# Editing an antibody Fv against a Fructobacillus DUF2969 protein

Target, a DUF2969 domain-containing protein from Fructobacillus: MSKKNQSFAVSLKKEGDLVKVFVDEREIGQIEENQGTFAGTLGKQVVIASAQSEDEALQAMLASYNLYY

Starting antibody Fv: VH: QVQLPESGPRLVKPSETLSLTCSVSGESISSRGHFWTWIRQHPGKGLEWIGNILSSGFAFYSPSLKTRLTISIDTSKNQFYLRLNSATAADTAVYYCARHSTSYSGGYYTPNKMDVWGQGTTVTVSS VL: DIVMTQSPLSLPVTPGEPASISCRSSQSHGNGNGKPAVDWYLQKPGQSPQLLIYLTENRASGVPDRFSGSGSGTYFTLKISRVEAEDVGVYYCMQMLIPTTTFGQGTKVEIK

In silico complex, binder last:
């Protein structure tokens, strides 16, 4: 049954300084690098403005993300 | 194993600042995929979300409280905090801290859930 | 802002019988993917809330299989197939839509 499907694939598509973030092949938002810091956005909502790494920005996005977003 | 005891003054005078601490034990507050939450419950009423904070210090606030509200984190002390300025009797409640748990590893994401709650601490705002 | 409306607000039950609680969100919040979700919590008398169901239908660890969740869009249901005395308390639905989290008003389940 569906308990094995409680985790979802995450993929990243890098386009220059912009990284598009996908969960289960659906774009949920993006990470933008600017002068060594990283901004993470879910839809229209900025969820972290100045992460110190892409991974930190991604973690903030995923921590805030629900599947119904 | 993970526990989230709340602490702070139980009696606050009107117009003063309500300040609480949540001490995280059994894991690092900086563990990946978690964020930390304050929730309150007024006497005889339901649950009300106050706000969340990530280990980075980035916080989300309830719109109704955000003009008076600050949530902060100290990863070296494994604690996060609630400050609610200009307290009134309407802020009398049981205050809970909670963990929102997610994970991201090996290219896979497990969604958020509030899986660990503190015991709650009662704060009374009264003259 | 999202409003989560629960029905009923009070639910007297007889042990051994089924129970059903509904939760309606004031907004459909999918990004077009059709995956709105709610979580369900139980607060037993004198206790902190505990997670029962997350992402609409997934039982949390240690939750008996008599609890089940379903729903989509703006309408969600928690069902207890056979109520037990230990199931008394207040049930809350919850929806997280960035940047906010919203609880329903609660449904008090008690033995009649």
């Amino acid at each position: 049954m569906s308990k094995k499907n409680q985790s979802f694939a995450v993929s990243l598509k890098k386009e220059g300084d912009l990284v598009k973030v996908f969960v289960d092949e659906r774009e949920i938002g993006q990470i933008e690098e600017n002068q060594g810091t990283f901004a993470g956005t879910l839809g229209k909502q900025v969820v972290i403005a100045s992460a110190q790494s892409e991974d930190e920005a991604l973690q903030a996005m995923l921590a805030s993300y629900n599947l119904y977003y | 194993q993970v526990q989230l005891p709340e602490s702070g003054p139980r009696l606050v005078k009107p117009s003063e600042t309500l300040s609480l601490t949540c001490s995280v034990s059994g894991e690092s507050i900086s563990s990946r995929g978690h964020f930390w939450t304050w929730i309150r419950q007024h006497p005889g009423k339901g649950l009300e979300w106050i706000g969340n904070i990530l280990s980075s210090g980035f916080a989300f606030y309830s719109p109704s409280l955000k003009t008076r509200l600050t949530i902060s984190i100290d990863t070296s002390k494994n604690q996060f905090y609630l400050r609610l300025n200009s307290a009134t009797a309407a802020d009398t409640a049981v205050y809970y801290c909670a963990r929102h748990s997610t994970s991201y590893s090996g290219g896979y994401y497990t969604p958020n859930k509030m899986d660990v709650w503190g015991q709650g601490t009662t704060v009374t705002v009264s003259s | 802002d999202i409003v989560m409306t629960q029905s009923p607000l009070s639910l007297p039950v007889t042990p051994g019988e089924p129970a059903s609680i509904s939760c309606r969100s004031s907004q459909s919040h999918g990004n077009g993917n059709g995956k709105p979700a709610v979580d369900w919590y139980l607060q037993k008398p004198g206790q902190s809330p505990q997670l029962l169901i997350y992402l609409t239908e997934n039982r949390a660890s240690g939750v008996p299989d008599r609890f089940s969740g379903s729903g989509s869009g703006t309408y969600f249901t928690l069902k207890i197939s056979r109520v037990e005395a230990e199931d008394v308390g207040v049930y809350y639905c919850m929806q997280m839509l960035i940047p906010t989290t919203t609880f329903g008003q609660g449904t008090k389940v008690e033995i009649k």

Numbering runs sequentially along each chain; binder residues are marked VH or VL, and all others belong to the target. Every structure and binding outcome here was computed, and none was measured.

The site comprised a helix around Asp55 to Ala63, the tail from Ser64 to Tyr69, a loop and strand from Gln6 to Leu12, and a strand bearing Val47 and Ile48. Initially, the first two VH loops met the helix and Val47, the third followed Phe8 to Val10, and VL covered the tail.

## 1. Candidate at VH 108 and VL 29

VH tyrosine 108 to glycine was paired with VL histidine 29 to tyrosine. The tyrosine had rested against Ser7, Phe8 and Ala9; the histidine had no stable contact. Predicted binding deteriorated relative to the starting design, and no reliable pose emerged. Glycine may have removed packing and loosened the loop, although either edit could have been responsible.

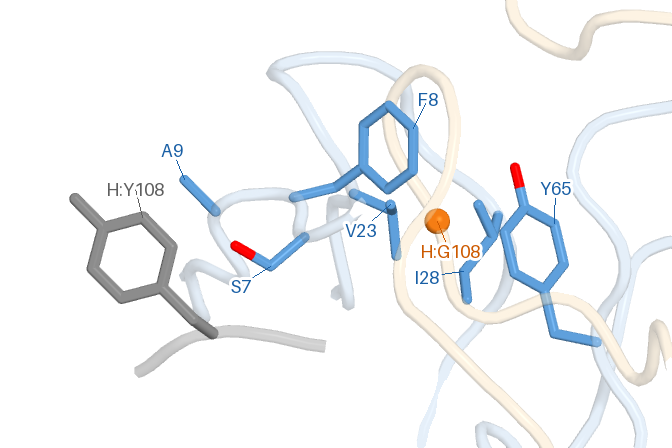
VH tyrosine 108 to glycine near Ser7, Phe8 and Ala9, overlaid on the earlier pose, with the old side chain gray, the new orange and the target blue. The close-ups each come from a single predicted structure, whose polar contacts are dashed; the text goes by what most predictions agree on, which may be fewer bonds.

## 2. Candidate at VH 58, VL 33 and VL 37

The edits were VH phenylalanine 58 to leucine, VL asparagine 33 to lysine and VL alanine 37 to leucine. The original residues had, respectively, contacted Val47 and Ile48, hydrogen-bonded to Arg26 and touched Tyr68. This variant was predicted to bind worse, and its placement was uncertain. Lysine might have repelled Arg26, or VL Leu37 crowded the tail.

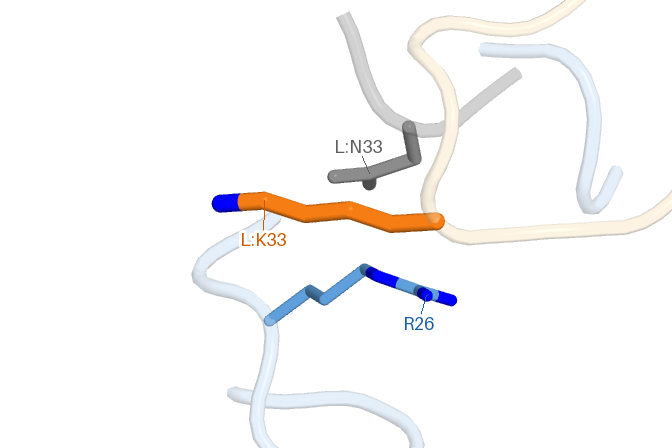
VL asparagine 33 to lysine beside Arg26, overlaid on the earlier pose.

## 3. Candidate at VH 102, 107 and 112

VH threonine 102 to valine, glycine 107 to arginine and asparagine 112 to serine came together. The threonine had grazed Leu62 and Ala63, the glycine had paired backbones with Val10, and the asparagine had hydrogen-bonded to the Ala63 and Tyr65 backbone. Modelled affinity fell, leaving no dependable pose. One possible cause was that serine was too short to keep those bonds.

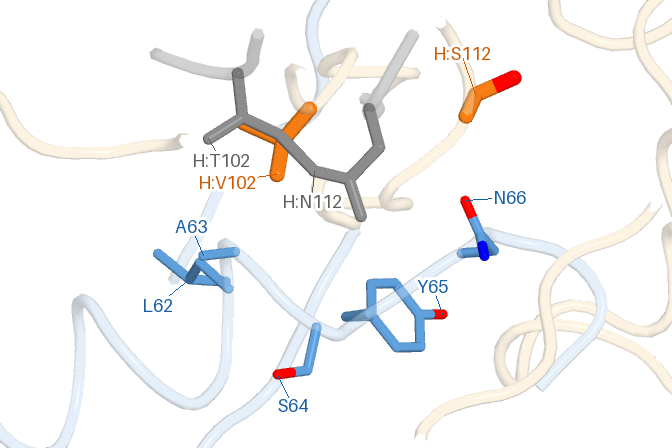
VH asparagine 112 to serine and threonine 102 to valine near Leu62 to Asn66, overlaid on the earlier pose.

## 4. Candidate at VH 109, VL 54 and VL 97

VH tyrosine 109 to lysine accompanied VL tyrosine 54 to glutamate and leucine 97 to arginine. VH Tyr109 had contacted Leu62 and Tyr65 and bonded to the Phe8 and Tyr65 backbones. VL Tyr54 had no lasting contact, and VL Leu97 only brushed Tyr68. The target was expected to be bound worse than by the best design so far. The complex was poorly defined; burying lysine beside hydrophobic Leu62 was a plausible cost.

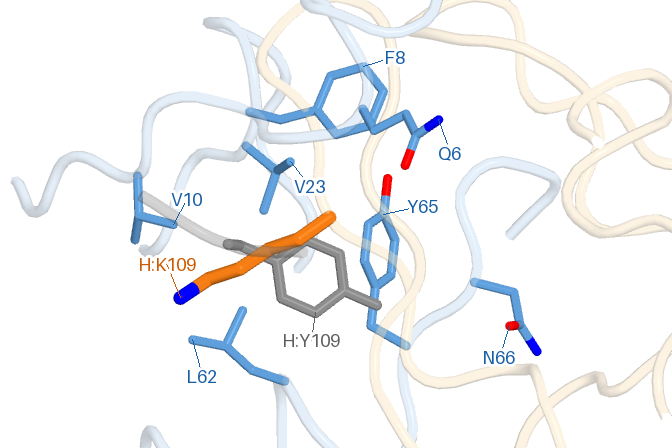
VH tyrosine 109 to lysine among Phe8, Leu62 and Tyr65, overlaid on the earlier pose.

## 5. Candidate at VL 31 and 33

VL asparagine 31 to isoleucine and asparagine 33 to aspartate replaced hydrogen-bond partners of the Tyr69 backbone and Arg26, respectively. Computed binding was essentially unaltered. Isoleucine met Leu42, aspartate lay against Arg26 without a salt bridge, and VL Glu57 reached Lys3. The original bonds appeared replaceable.

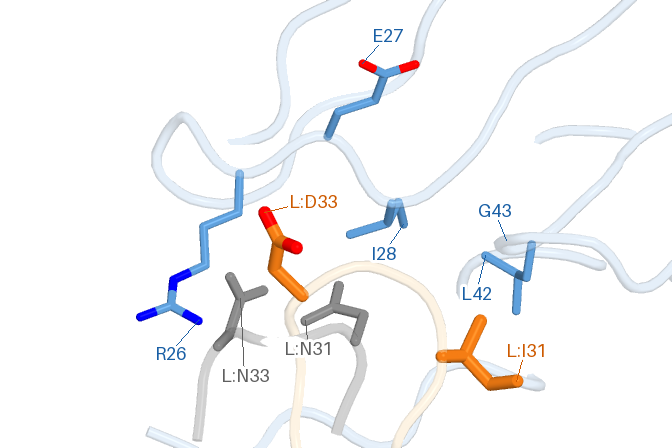
VL asparagine 31 to isoleucine and asparagine 33 to aspartate near Arg26 and Leu42, with the old binder overlaid on the new pose.

## 6. Candidate at VH 56 and 108

VH serine 56 to tyrosine was combined with VH tyrosine 108 to leucine. The serine had skimmed Ile48 and Glu56, while the tyrosine had covered Ser7 to Ala9. The binder was predicted to hold the target about as avidly as the best design so far. The new ring leaned on Glu56, leucine made only glancing contacts, and VL Met96 lost its Tyr68 bond. Gains and losses may have cancelled.

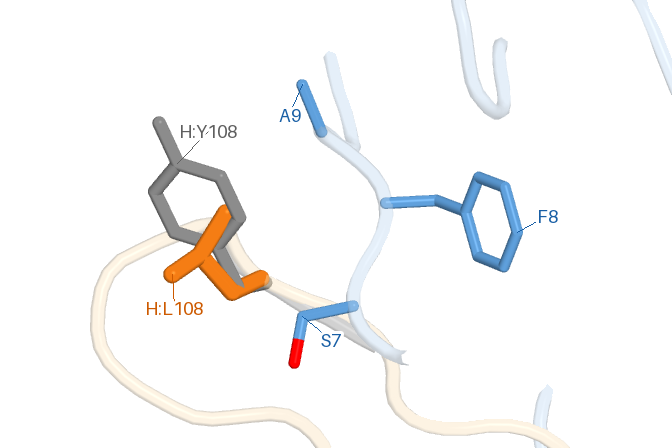
VH tyrosine 108 to leucine beside Ser7, Phe8 and Ala9.

## 7. Candidate at VH 58 and VL 97

VH phenylalanine 58 to leucine, at the Val47 and Ile48 contact, was joined by VL leucine 97 to methionine, at the fringe of Tyr68. Predicted binding remained comparable. Leucine kept only Val47, methionine brushed Asn66 and Leu67, and VL gained contacts with Asn5 and Gln6. A smaller hydrophobic residue apparently sufficed at VH 58 in this setting.

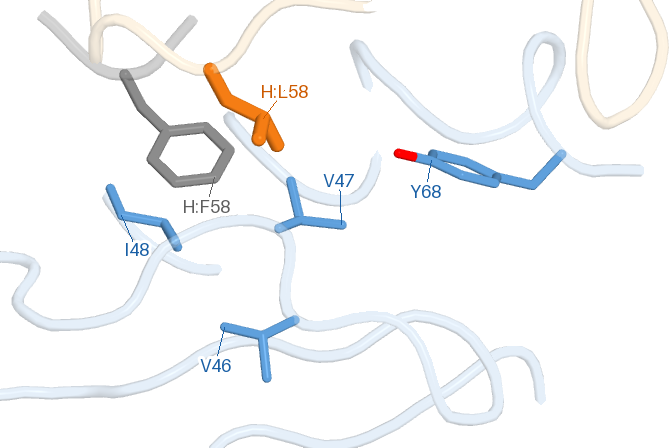
VH phenylalanine 58 to leucine beside Val47 and Ile48.

## 8. Candidate at VL 36 and 98

The edits were VL proline 36 to tyrosine and isoleucine 98 to asparagine. The proline had grazed Tyr68; the isoleucine had contacted Leu42, Gln45, Ser64 and Tyr65. The modelled interface bound much as before. Tyrosine lightly touched Leu67 and asparagine retained only Leu42, suggesting that the isoleucine's broad packing was dispensable here. The starting design remained the best design so far.

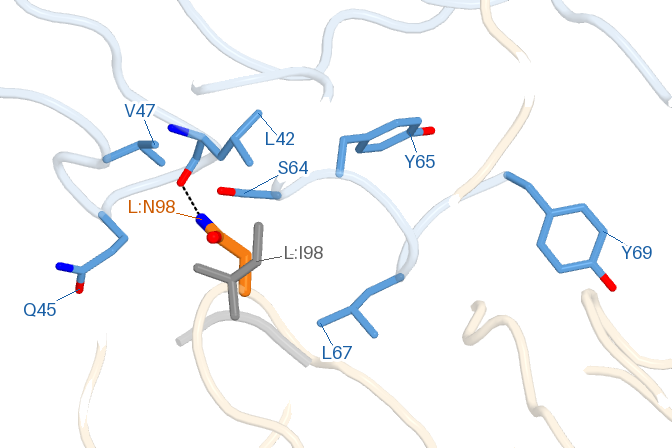
VL isoleucine 98 to asparagine near Leu42, Gln45, Ser64 and Tyr65.

## 9. Candidate at VH 56 and VL 99

VH serine 56 to phenylalanine came with VL proline 99 to glycine. The serine had been marginally in contact with Ile48 and Glu56, and the proline with Gln45. Predicted affinity rose sharply, and both edits were carried forward.

Phenylalanine lay against Glu56 and Gln59, whose side-chain carbons can support a ring, while glycine made no persistent contact. Better coverage of the helix probably helped. However, tyrosine in candidate 6 had reached only Glu56 and brought no net gain, and glycine may have contributed by relaxing its loop.

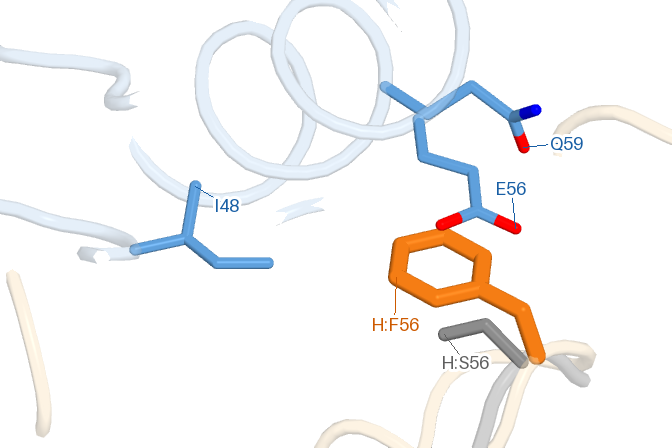
VH serine 56 to phenylalanine near Ile48, Glu56 and Gln59, with the old binder overlaid on the new pose.

## 10. Candidate at VH 109 and VL 36

VH tyrosine 109 to leucine was paired with VL proline 36 to tyrosine. VH Tyr109 had paired backbones with Phe8 and packed against Phe8, Leu62 and Tyr65; the proline had skimmed Tyr68. The target was expected to be bound better than by the best design so far, and both edits were retained.

Leucine preserved the backbone bond and the Leu62 contact, VL Tyr36 settled against Leu67, and VH Asn112 regained its Tyr65 bond. Unlike lysine, leucine kept this position hydrophobic, which probably suited Leu62, though neither edit was tested alone.

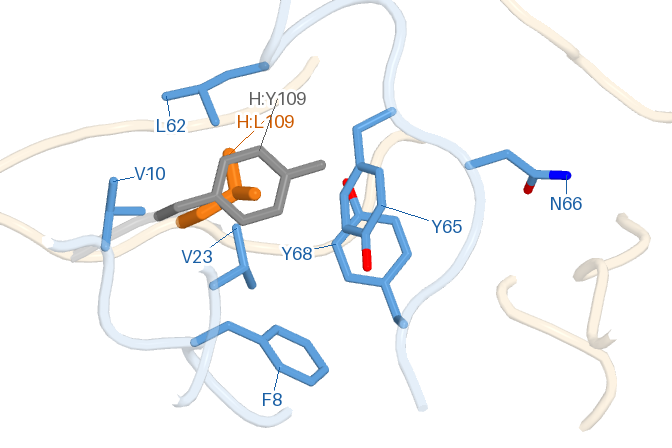
VH tyrosine 109 to leucine among Phe8, Leu62 and Tyr65.

## 11. Candidate at VH 56, VH 102 and VL 35

VH phenylalanine 56 to threonine, VH threonine 102 to glutamine and VL lysine 35 to asparagine were combined. The old residues had, respectively, covered Glu56 and Gln59, grazed Leu62 and Ala63, and contacted Tyr69. Computed binding was weaker.

Threonine hydrogen-bonded to Glu56 but lost Gln59, glutamine bonded to the Leu62 backbone, and asparagine touched Tyr68 and Tyr69. The new bonds perhaps could not offset losing the ring and the bond from VH Asn112 to Tyr65.

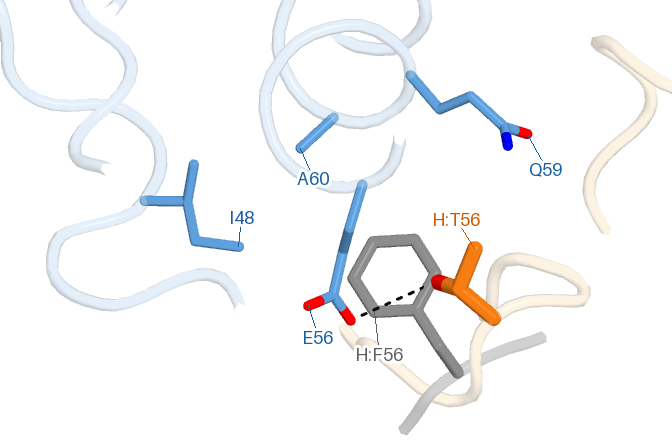
VH phenylalanine 56 to threonine near Ile48, Glu56 and Gln59.

## 12. Candidate at VH 107 and VL 96

VH glycine 107 to phenylalanine accompanied VL methionine 96 to arginine. The glycine had paired backbones with Val10; the methionine had touched Ser64 and bonded through its backbone to Asn66. This binder was predicted to bind far less avidly than the best design so far, and it could not be placed reliably. A bulky charged residue may have disrupted the fit against the tail.

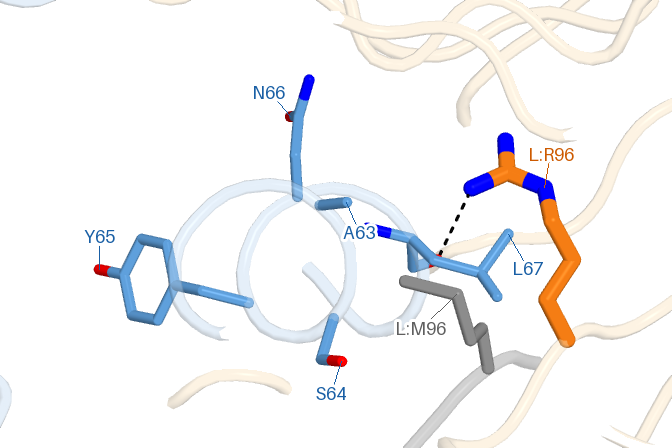
VL methionine 96 to arginine beside Ser64, Tyr65 and Asn66.

## 13. Candidate at VH 35 and 107

VH phenylalanine 35 to glycine and glycine 107 to tyrosine altered the Ala63 contact and the Val10 backbone partner, respectively. Predicted binding deteriorated markedly, with no trustworthy pose. Removing the ring over little Ala63 could have left a cavity, although the tyrosine might also have contributed.

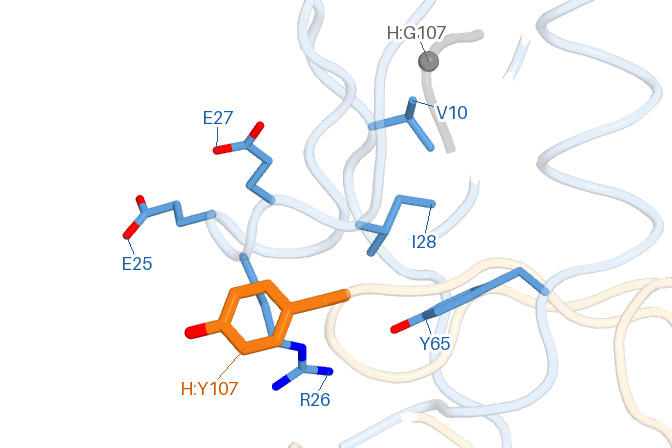
VH glycine 107 to tyrosine near Val10 and Glu25 to Ile28, overlaid on the earlier pose.

## 14. Candidate at VH 58 and VL 55

VH phenylalanine 58 to leucine came with VL leucine 55 to phenylalanine. VH Phe58 had by now settled on Ile48 and Ala60, while VL Leu55 brushed Phe8 and Tyr68. The variant was modelled to bind far worse.

Leucine kept both contacts and the new ring engaged Phe8, Leu67 and Tyr68, though VH Asn112 lost its Tyr65 bond. The contacts did not explain so large a decline. Since VH Leu58 had been tolerated in candidate 7, crowding at VL 55 was a tentative explanation.

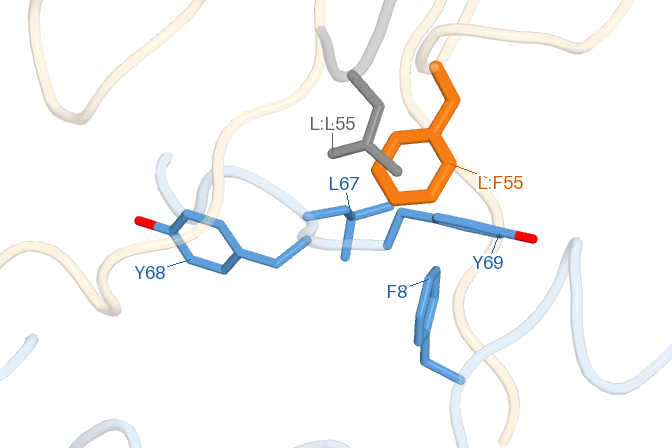
VL leucine 55 to phenylalanine among Phe8, Leu67 and Tyr68.

## 15. Candidate at VH 102, 106 and 107

The edits were VH threonine 102 to glutamine, glycine 106 to arginine and glycine 107 to phenylalanine. The threonine had grazed Leu62 and Ala63, VH Gly106 had no regular partner, and VH Gly107 had paired with Val10. Predicted affinity rose, and all three edits were carried forward.

Glutamine bonded to the Leu62 backbone, arginine lay along Leu12 and formed a salt bridge with Glu54, and phenylalanine preserved the Val10 pairing. VH Tyr104 also gained a bond to Asp55. Arginine's long stem and positive tip seemed well matched to adjacent hydrophobic and acidic residues, although its contribution was not isolated. The glutamine and phenylalanine had appeared in candidates 11 and 12, shifting suspicion for those declines toward their companion edits.

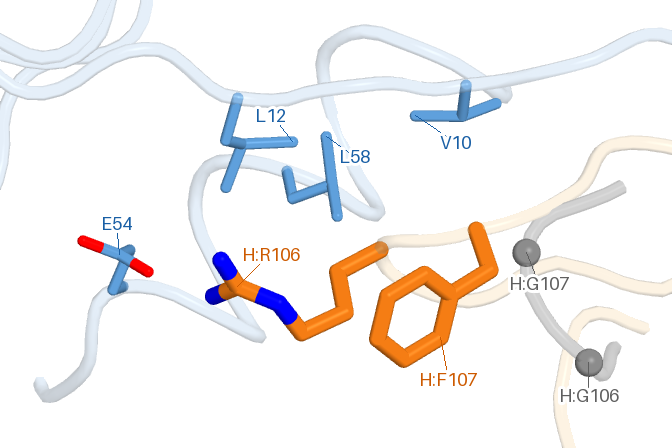
VH glycine 106 to arginine and glycine 107 to phenylalanine near Val10, Leu12 and Glu54.

## 16. Candidate at VH 33 and 108

VH glycine 33 to isoleucine was paired with VH tyrosine 108 to arginine. The glycine had lightly touched Gln59, and the tyrosine Phe8 and Val10. The target was expected to be bound worse than by the best design so far.

Isoleucine met Gln59 and Ala63, and arginine bonded to Ser7 while covering Ser7 to Ala9. However, VH Tyr104 lost Asp55 and VH Leu54 lost Gln59, so the added contacts may have come at the expense of the fit along the helix.

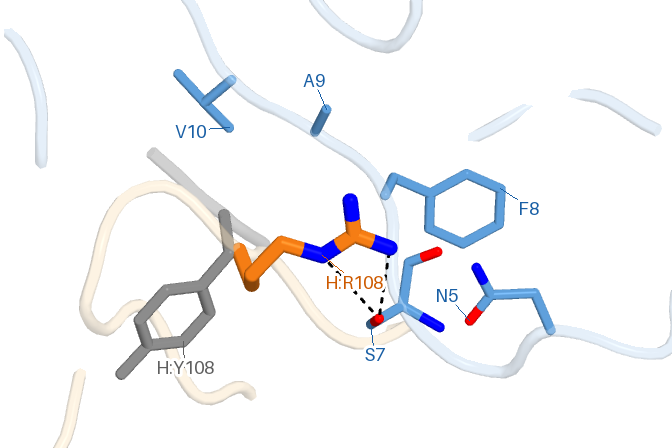
VH tyrosine 108 to arginine beside Ser7, Phe8 and Ala9.

## 17. Candidate at VH 56 and VL 37

VH phenylalanine 56 to asparagine accompanied VL alanine 37 to leucine. The ring had spanned Ile48, Glu56 and Gln59, and the alanine backbone had bonded to Asn66. Computed binding was much weaker.

Asparagine scarcely reached Glu56, leucine only brushed Tyr65 to Leu67 without the backbone bond, and VH Tyr104 lost its Gln59 bond. Both edits plausibly hurt, echoing candidates 11 and 2.

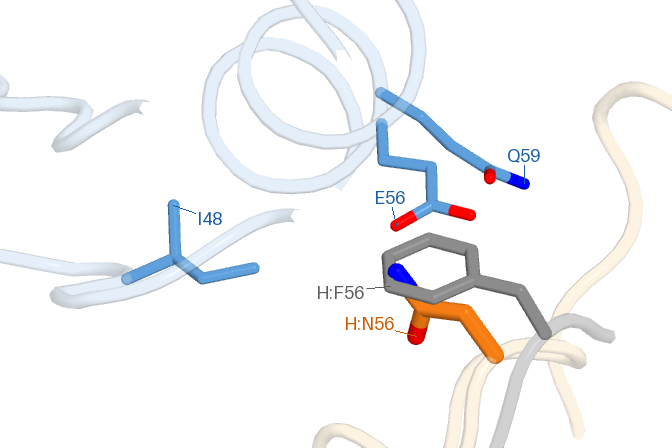
VH phenylalanine 56 to asparagine near Ile48, Glu56 and Gln59.

## The overall best design

Candidate 15 was the best overall, with a confidently modelled interface and far better predicted binding than the start. It carried VH Phe56, Gln102, Arg106, Phe107 and Leu109, together with VL Tyr36 and Gly99.

Final sequence: VH: QVQLPESGPRLVKPSETLSLTCSVSGESISSRGHFWTWIRQHPGKGLEWIGNILSFGFAFYSPSLKTRLTISIDTSKNQFYLRLNSATAADTAVYYCARHSQSYSRFYLTPNKMDVWGQGTTVTVSS VL: DIVMTQSPLSLPVTPGEPASISCRSSQSHGNGNGKYAVDWYLQKPGQSPQLLIYLTENRASGVPDRFSGSGSGTYFTLKISRVEAEDVGVYYCMQMLIGTTTFGQGTKVEIK

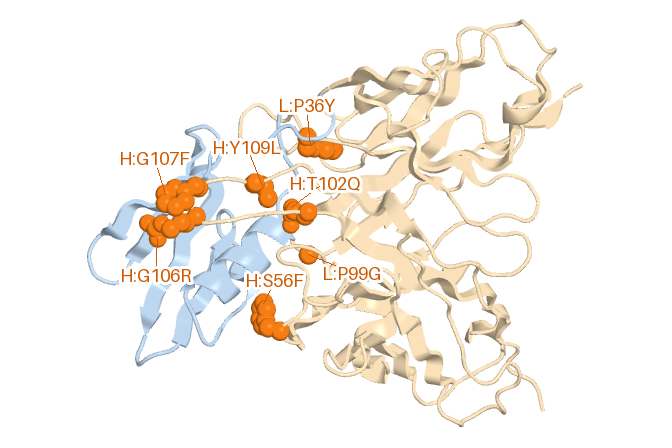
The final complex, with the target pale blue, the binder pale orange and side chains differing from the start as orange spheres.

## What the target wanted from a binder

The predictions favored hydrophobic cover over the helix and neighboring strand: phenylalanine at VH 56 across Ile48, Glu56 and Gln59, VH Phe35 over Ala63, and leucine at VH 109 against Leu62. Polar partners lined the same helix, with VH Arg106 and Arg32 meeting Glu54 and Asp55, VH Tyr104 bonding to Asp55 and Gln59, and VH Gln102 reaching the Leu62 backbone.

Backbone bonds anchored the rest, from VH 107 and 109 to Val10 and Phe8, and from VL Ala37 and Met96 to Asn66, which also supported VL Tyr36. Because edits always came in groups, the cautions remained inferences. The predictions disfavored small polar residues in place of VH Phe56, glycine at VH 35 or 108, positive charge at VH 109 or VL 96, and extra bulk at VL 37 or 55.